User: What surface of diadenosine tetraphosphate hydrolase does this 71-residue minibinder cover?

Target: MTACLPCELEEADAAAVVYRDDTWSCEIASGYDVPGWFILRLRRHAEGWSGATAEELAGFGPLSQRLVAAIQQATDAPTVYFLSFGENYPHFHFLVITRPADLPPELKGAAILAQRAEHRDLDAALAGGAEVRAALAVSPL

Starting binder: NDRDNYKPILKASGYKIIYLEYEDGSVYIKLVDAENTIIEEVELPPEDYPTIAEYMLKMAEVWEKLEKEEQ

Predicted structure:
């Protein structure tokens, strides 16, 4: 059987959940456990961009803008990345990465993925998620 | 040092990644290769954010064409 890791996040502890509505969910990026890294996913198992409905996708822009604002409020980070990888987990999702101001220039963009193991800290990831969750609660849709 | 969940995702995509970069009140949608070379880029001002998904779909089409050409 092939596991779908984004689907498994539906069962994540409430402490790991940053945002959830009927269509989208955002959890800390379990397995990576890097502070400021999240997974934003469609709750429905839609495969790829083409598997999502127009109604599901219409909410992405406003939600992503709101999520970035909450992350920046919680962390003062100058930049947030949303990375879409494709086929290893076809369930439509992004890896959302808070990019710190002091990131070495050679690691900007997708290269930031190379540093995840050195920054793994589950307790800090959960604490950061809680801060973003609180910021979202103050900033309604 | 296990680089567990991350490595298979990059390998499957061939290191082509579509990403959004939110910086200085703009969002940039970028398609990059494994060398982090920008293949395609679009800048969206704040008033265009409701249509961001349309631009992401266009970028995904470019990515799919590139994957097929590598076949």
């Amino acid at each position: 059987m092939t596991a779908c890791l984004p689907c498994e996040l539906e069962e994540a502890d409430a402490a790991a959940v940053v945002y959830r509505d009927d269509t989208w969910s955002c959890e800390i990026a379990s397995g990576y456990d890097v502070p400021g890294w999240f997974i934003l996913r469609l709750r429905r198992h839609a495969e790829g961009w083409s598997g999502a409905t127009a109604e599901e996708l219409a909410g992405f822009g406003p939600l992503s803008q709101r999520l970035v604002a909450a992350i920046q409020q919680a962390t003062d980070a100058p930049t947030v990345y949303f990375l879409s990888f494709g086929e290893n987990y076809p369930h439509f999702h992004f890896l959302v990465i808070t990019r710190p101001a002091d990131l070495p220039p050679e690691l900007k963009g997708a290269a930031i993925l190379a540093q995840r193991a050195e920054h793994r800290d589950l307790d800090a990831a959960l604490a950061g998620g809680a801060e973003v969750r609180a910021a979202l609660a103050v900033s309604p849709l | 040092n296990d680089r567990d969940n991350y490595k298979p995702i990059l390998k499957a995509s061939g290191y082509k990644i579509i990403y959004l970069e939110y910086e200085d009140g703009s969002v940039y949608i970028k398609l990059v290769d494994a060398e982090n070379t920008i293949i395609e880029e679009v800048e969206l001002p704040p008033e265009d954010y409701p249509t961001i998904a349309e631009y992401m779909l266009k970028m995904a089409e470019v990515w799919e064409k590139l994957e097929k050409e590598e076949q």

Model: It covers an exposed strand, target residues V80 to S84, and the neighbouring helices and loops. The binder's first strand pairs with it through backbone hydrogen bonds, while two binder helices rest alongside. All structures here are computed models, and every binding outcome is a prediction drawn from them rather than a measurement.

User: In the first trial, do I9T and A60Y improve affinity?

Model: No, predicted affinity drops, so the start remains the running best. Binder I9, in the first helix, rests against target F85, and binder A60, in the second, against target W49. The variant has no reliable placement. Threonine may weaken a hydrophobic contact, or tyrosine may crowd one, but their effects cannot be separated.

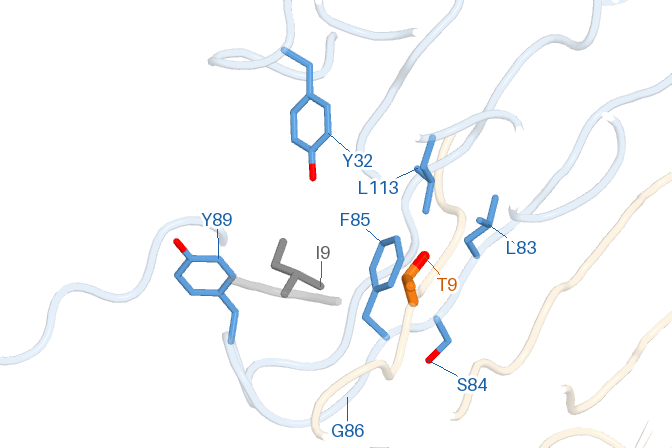
I9T is shown near target L83, F85 and L113, with the old side chain gray, the new one orange and target residues blue. In every panel, a dashed line is a polar contact in that particular model; the discussion ignores those that don't recur across predictions.

User: If built, would a variant with Y6F and S13A beat the running best?

Model: Probably not; it is predicted to fall short. In the binder's first helix, Y6 lies against target L113 and A114, while S13 grazes target F85. Each mutation removes a hydroxyl, but the variant's pose is uncertain and the old contacts do not explain the loss.

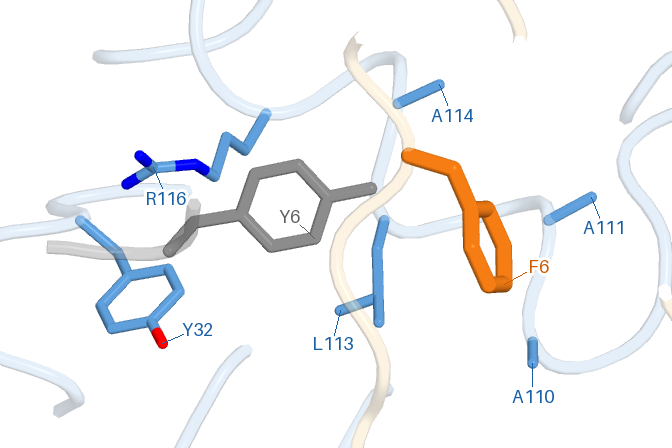
Y6F is shown with target Y32, L113 and A114.

User: Is complex formation favoured or disfavoured by S13W?

Model: Disfavoured, according to the prediction. The binder's light touch on target F85 gives way to no dependable pose. Tryptophan can pack well against phenylalanine, but this position may suit a small polar residue better.

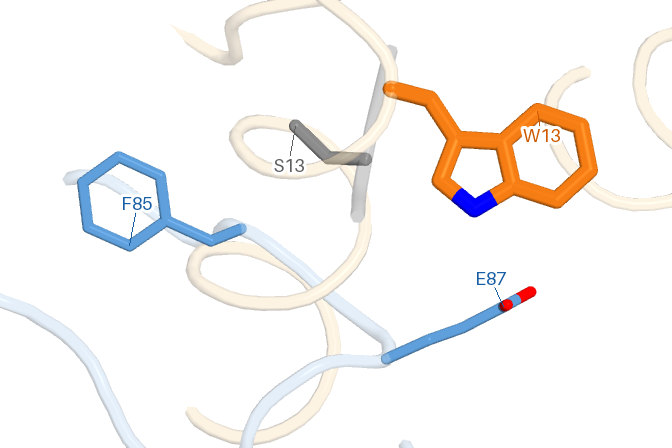
S13W is shown beside target F85 and E87.

User: Would you expect R3E to destabilise the complex?

Model: No, predicted stability stays about the same, and the mutation is not kept. Binder R3, in the first helix, only brushes target A114, and glutamate finds no lasting partner. Binder I9 also loses target F85. The charge reversal is probably tolerated because the position is peripheral in this pose.

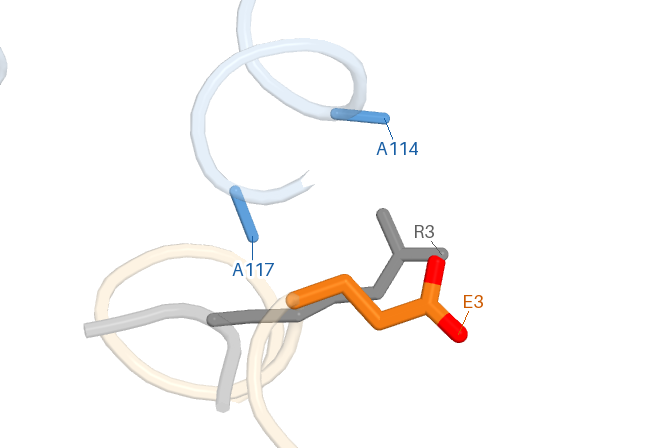
R3E is shown with target A114 and A117.

User: Do I18Q and E21V improve affinity?

Model: No, computed affinity drops. On the binder's pairing strand, I18 forms a backbone hydrogen bond with target S84, and E21 leans on target T79 and Y81. The variant cannot be placed with confidence. Strand pairing may suffer, though neither mutation can be singled out.

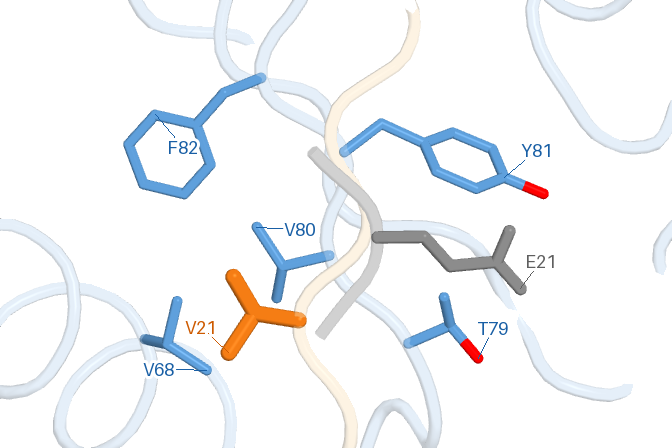
E21V is shown with target T79, V80 and Y81.

User: Would a Y22I variant outdo the running best?

Model: Most likely, yes; it is predicted to bind better and becomes the running best. This binder strand position keeps its backbone bond to target V80 and its packing against V68 and F82. It gives up target S64, which now hydrogen-bonds to binder Y49. Compact, strand-favouring isoleucine seems to suit this hydrophobic patch better than tyrosine.

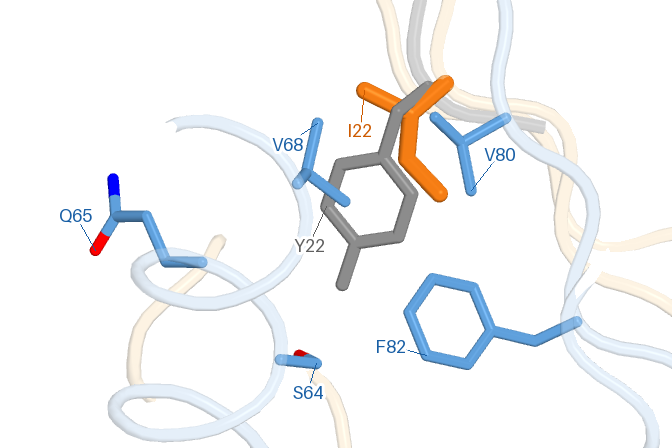
Y22I is shown among target S64, V68, V80 and F82.

User: Do Y19L and A60G favour or disfavour complex formation?

Model: They disfavour it in the model, so neither is kept. On the binder strand, L19 retains tyrosine's contacts with target Y81, L83 and G109, whereas binder G60 loses alanine's contact with target W49. Elsewhere, binder L10 replaces I9 against target L113, and new hydrogen bonds reach the backbone of target A110 and Q65. Glycine may cost packing and helix stability, but this trial does not isolate it.

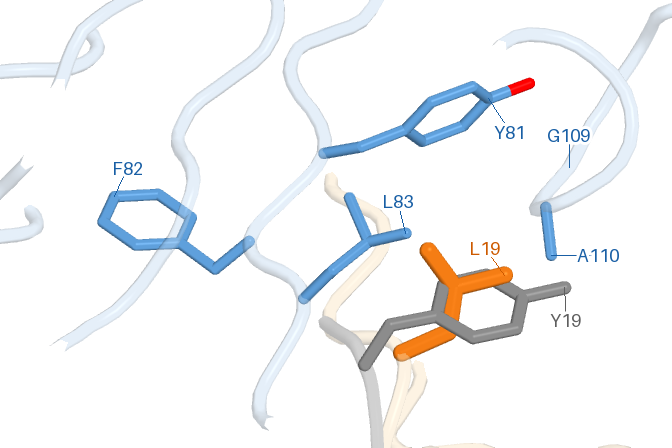
Y19L is shown with target Y81, L83 and G109.

User: Would N5Q, Y19L and I22Y together destabilise the complex?

Model: Yes, the predicted destabilisation is large, with no trustworthy pose. Binder N5, in the first helix, has no steady partner, while Y19 and I22 cover the target strand. Restoring tyrosine at 22 undoes the earlier gain and plausibly contributes, though the other mutations may too.

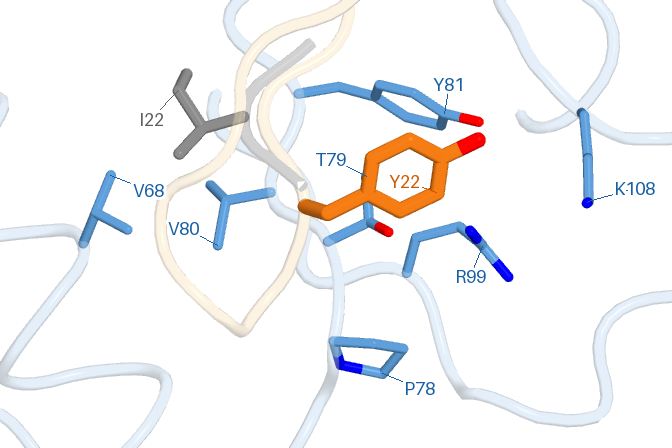
I22Y is shown near target V68, V80 and Y81.

User: Does Y49H improve affinity?

Model: No, predicted affinity falls sharply. Binder Y49, in the second helix, hydrogen-bonds to target S64 and lies against S64 and Q65. The variant has no settled placement, so perhaps the shorter histidine cannot cover that patch in this design.

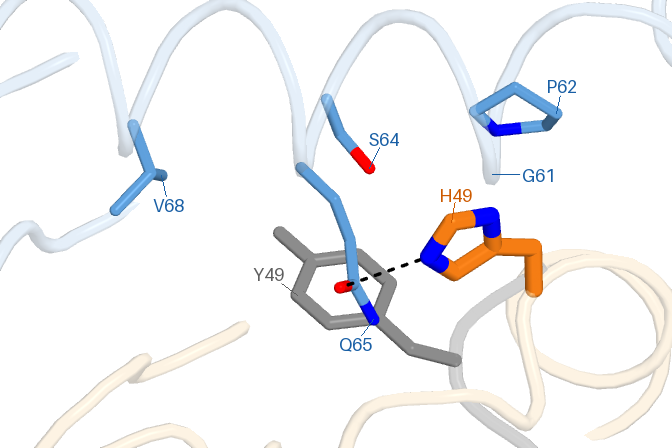
Y49H is shown with target G61, P62, S64 and Q65.

User: If built, would a variant with Y49K and M56Y beat the running best?

Model: Probably not; it is expected to fall far short, and its pose is unresolved. It replaces both the binder tyrosine bonded to target S64 and a methionine in the same helix, nestled against target W49, F60 and F94. A rigid ring may fit that aromatic cluster poorly, but either mutation could be responsible.

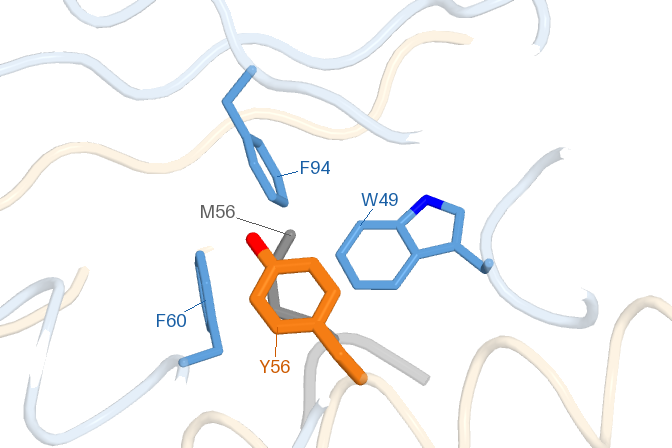
M56Y is shown among target W49, F60 and F94.

User: Is complex formation favoured or disfavoured by S13L?

Model: Disfavoured, the prediction says. Binder S13 has no persistent target contact in the running best, and the leucine variant has no reliable pose. Lost contacts do not explain this, though it again suggests that hydrophobic replacements are unhelpful here.

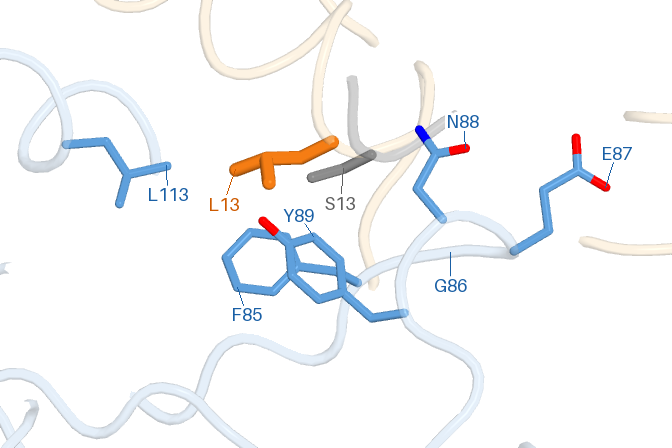
S13L is shown near target F85, E87 and N88.

User: Would you expect A12E, I18V and Y49H to destabilise the complex?

Model: Yes, a large loss is expected, with no clear pose. Binder A12, in the first helix, skims target N88, and binder I18 pairs with target S84. Y49H, already costly alone, removes the tyrosine bonded to target S64 and could suffice as an explanation.

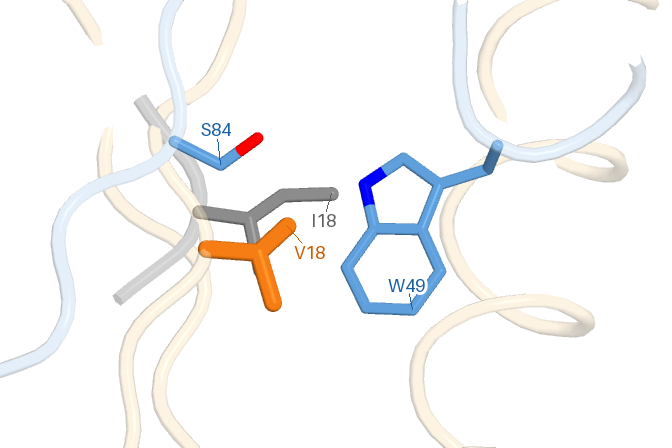
I18V is shown with target W49 and S84.

User: Does N36M improve affinity?

Model: No, modelled affinity drops steeply. Binder N36 sits in a loop, in glancing contact with target K108, A110 and A111, and the variant cannot be placed reliably. Such light contacts hardly explain the loss; asparagine may help shape the loop.

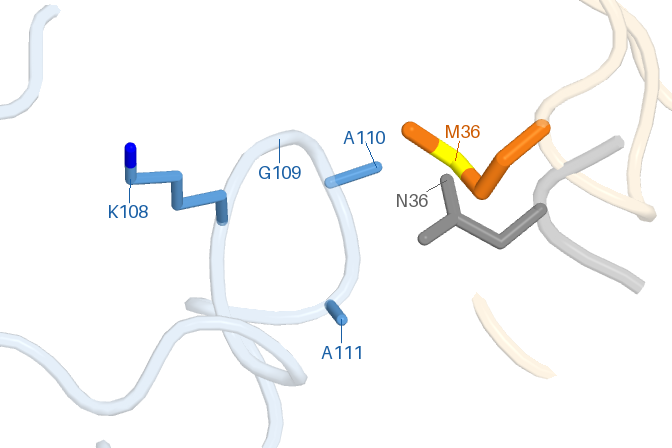
N36M is shown beside target K108, A110 and A111.

User: Would a variant with Y19L, P46M and Y49H beat the running best?

Model: Most likely, yes, and by a large predicted margin, so all three are carried forward. Binder L19 still meets target Y81, L83 and G109. In a binder loop, M46 reaches target S64 and Q65, where proline has no steady contact. Binder H49 now rests on target G61 and P62 and hydrogen-bonds to Q65. Elsewhere, binder I18 gains target W49, while some packing on target F82, F60 and L57 is lost.

Since Y49H alone fares badly, context matters. Methionine may cover the patch that tyrosine vacates, although no variant tests it alone.

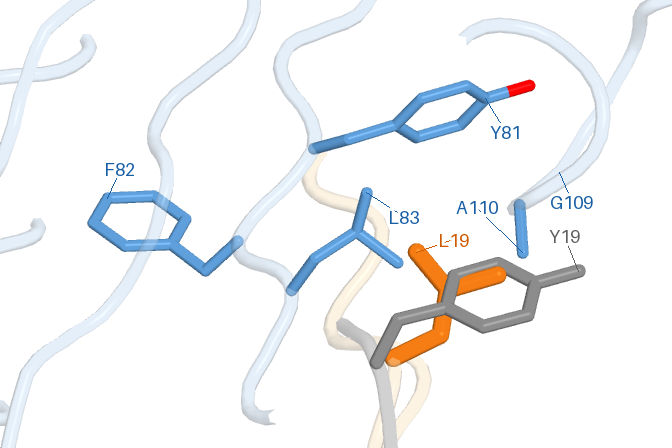
Y19L is shown against target Y81, L83 and G109.

User: Do I22Y and H49Y favour or disfavour complex formation?

Model: They are predicted to disfavour it strongly, leaving no credible pose. The binder gives up isoleucine against target V68 and F82, and histidine bonded to target Q65. The restored tyrosines might crowd binder M46, since all three would be near target S64.

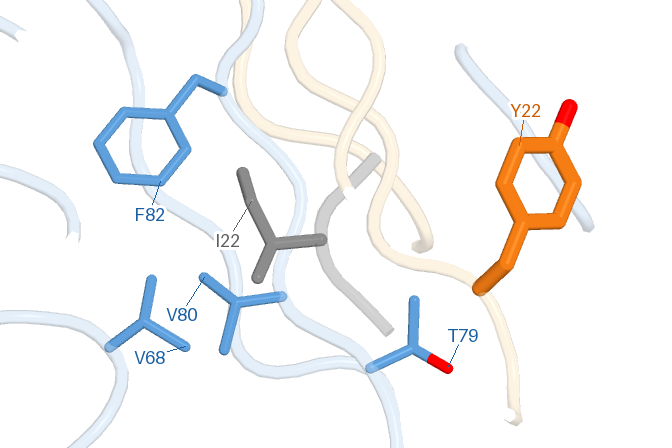
I22Y is shown with target V68, V80 and F82.

User: Would Y6F, M46V and L57F destabilise the complex?

Model: Yes, severely in the model, and the binder shifts. Its residue 6 moves from target A111 and L113 to L5. Its residue 46 keeps target Q65 but loses S64, and its residue 57, in the second helix, keeps target L57 but loses A54. Valine may lack methionine's reach, but the cause is not isolated.

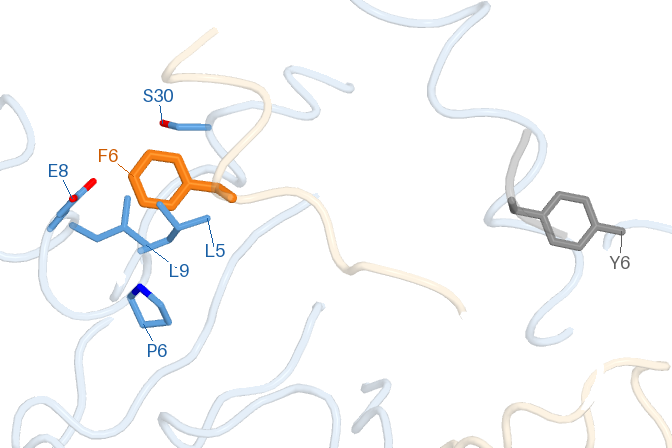
Y6F is shown near target L5, E8 and L9.

User: Does I17K improve affinity?

Model: No, predicted affinity drops greatly, and the pose is uncertain. Binder I17, on the pairing strand, touches target S84 and F85 only lightly. Lysine may bring charge into hydrophobic surroundings or unsettle the binder's own fold.

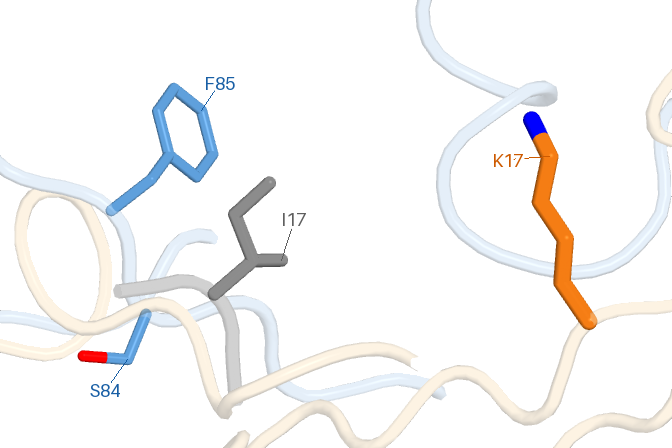
I17K is shown beside target S84 and F85.

User: If built, would a variant with E21V and A53V beat the running best?

Model: Most likely, yes; predicted binding improves, and both are kept. Binder V21 holds on to target Y81 while releasing T79. In the binder's second helix, residue 53 trades target A58 for L57, and on its strand L20 regains target F82. Better hydrophobic packing is a plausible reason, though neither valine earns the credit alone.

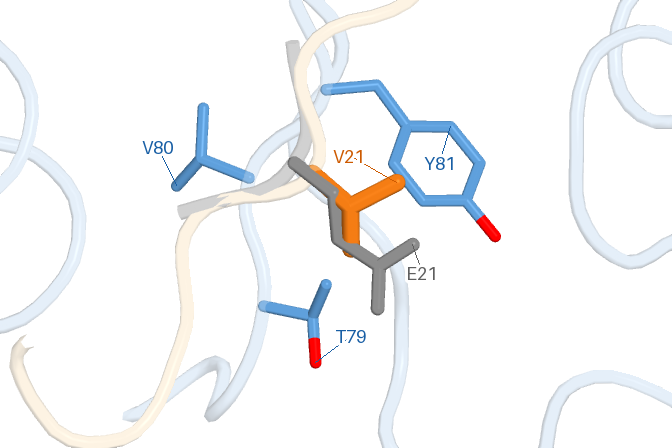
E21V is shown against target T79, V80 and Y81.

User: Is complex formation favoured or disfavoured by D2M and W63R?

Model: Favoured in the prediction, so both join the running best. In the binder's first helix, M2 meets target L5 and E8, where aspartate has no steady partner. In its second, R63 exchanges tryptophan's packing on target F85 for hydrogen bonds to the backbone and side chain of S84. The pose shifts, bringing binder L57 onto target W49, and binder R3 onto target G31 and near the like-charged R120. Either mutation, or the accompanying shift, could underlie the gain.

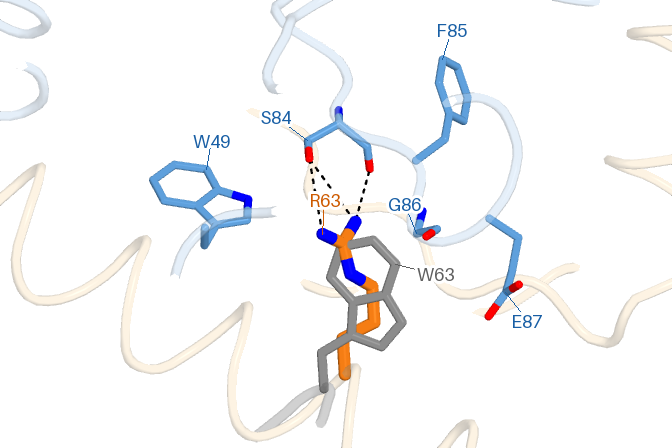
W63R is shown with target W49, S84 and F85.

User: Where does that leave the design?

Model: That variant is the overall best, carrying D2M, Y19L, E21V, Y22I, P46M, Y49H, A53V and W63R. It is predicted to bind far better than the start, with a confidently modelled interface.

Final binder: NMRDNYKPILKASGYKIILLVIEDGSVYIKLVDAENTIIEEVELPMEDHPTIVEYMLKMAEVREKLEKEEQ

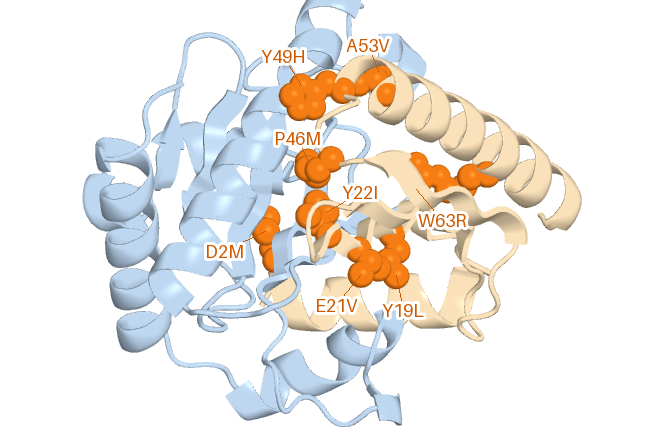
The whole final complex is shown with the target pale blue, the binder pale orange and side chains that differ from the start as orange spheres.

User: What does this target want from a binder?

Model: The predictions favour a paired strand, with the backbones of binder residues 18, 20 and 22 bonded to target S84, F82 and V80. Aliphatic side chains line that strand from 17 to 22, and isoleucine at 22, against target V68 and F82, is the only gain demonstrated alone.

In the binder's second helix, they favour hydrophobic V53, M56 and L57 and a small A60 over the patch formed by target W49, L57, F60 and F94. Target S64 and Q65 appear to need covering, and the best design does so with a long, flexible M46 beside a hydrogen-bonding H49. At the edges, binder M2 for packing and R63 for hydrogen bonding are favoured together, while binder Y6 and L10 cover target F85 in the final pose.

The predictions argue against large hydrophobic residues at binder position 13, lysine at 17, tyrosine at 22, methionine at 36, and histidine at 49 introduced alone. Glycine or tyrosine at 60, tyrosine at 56 and valine at 46 are also suspect, though each appears only alongside other mutations.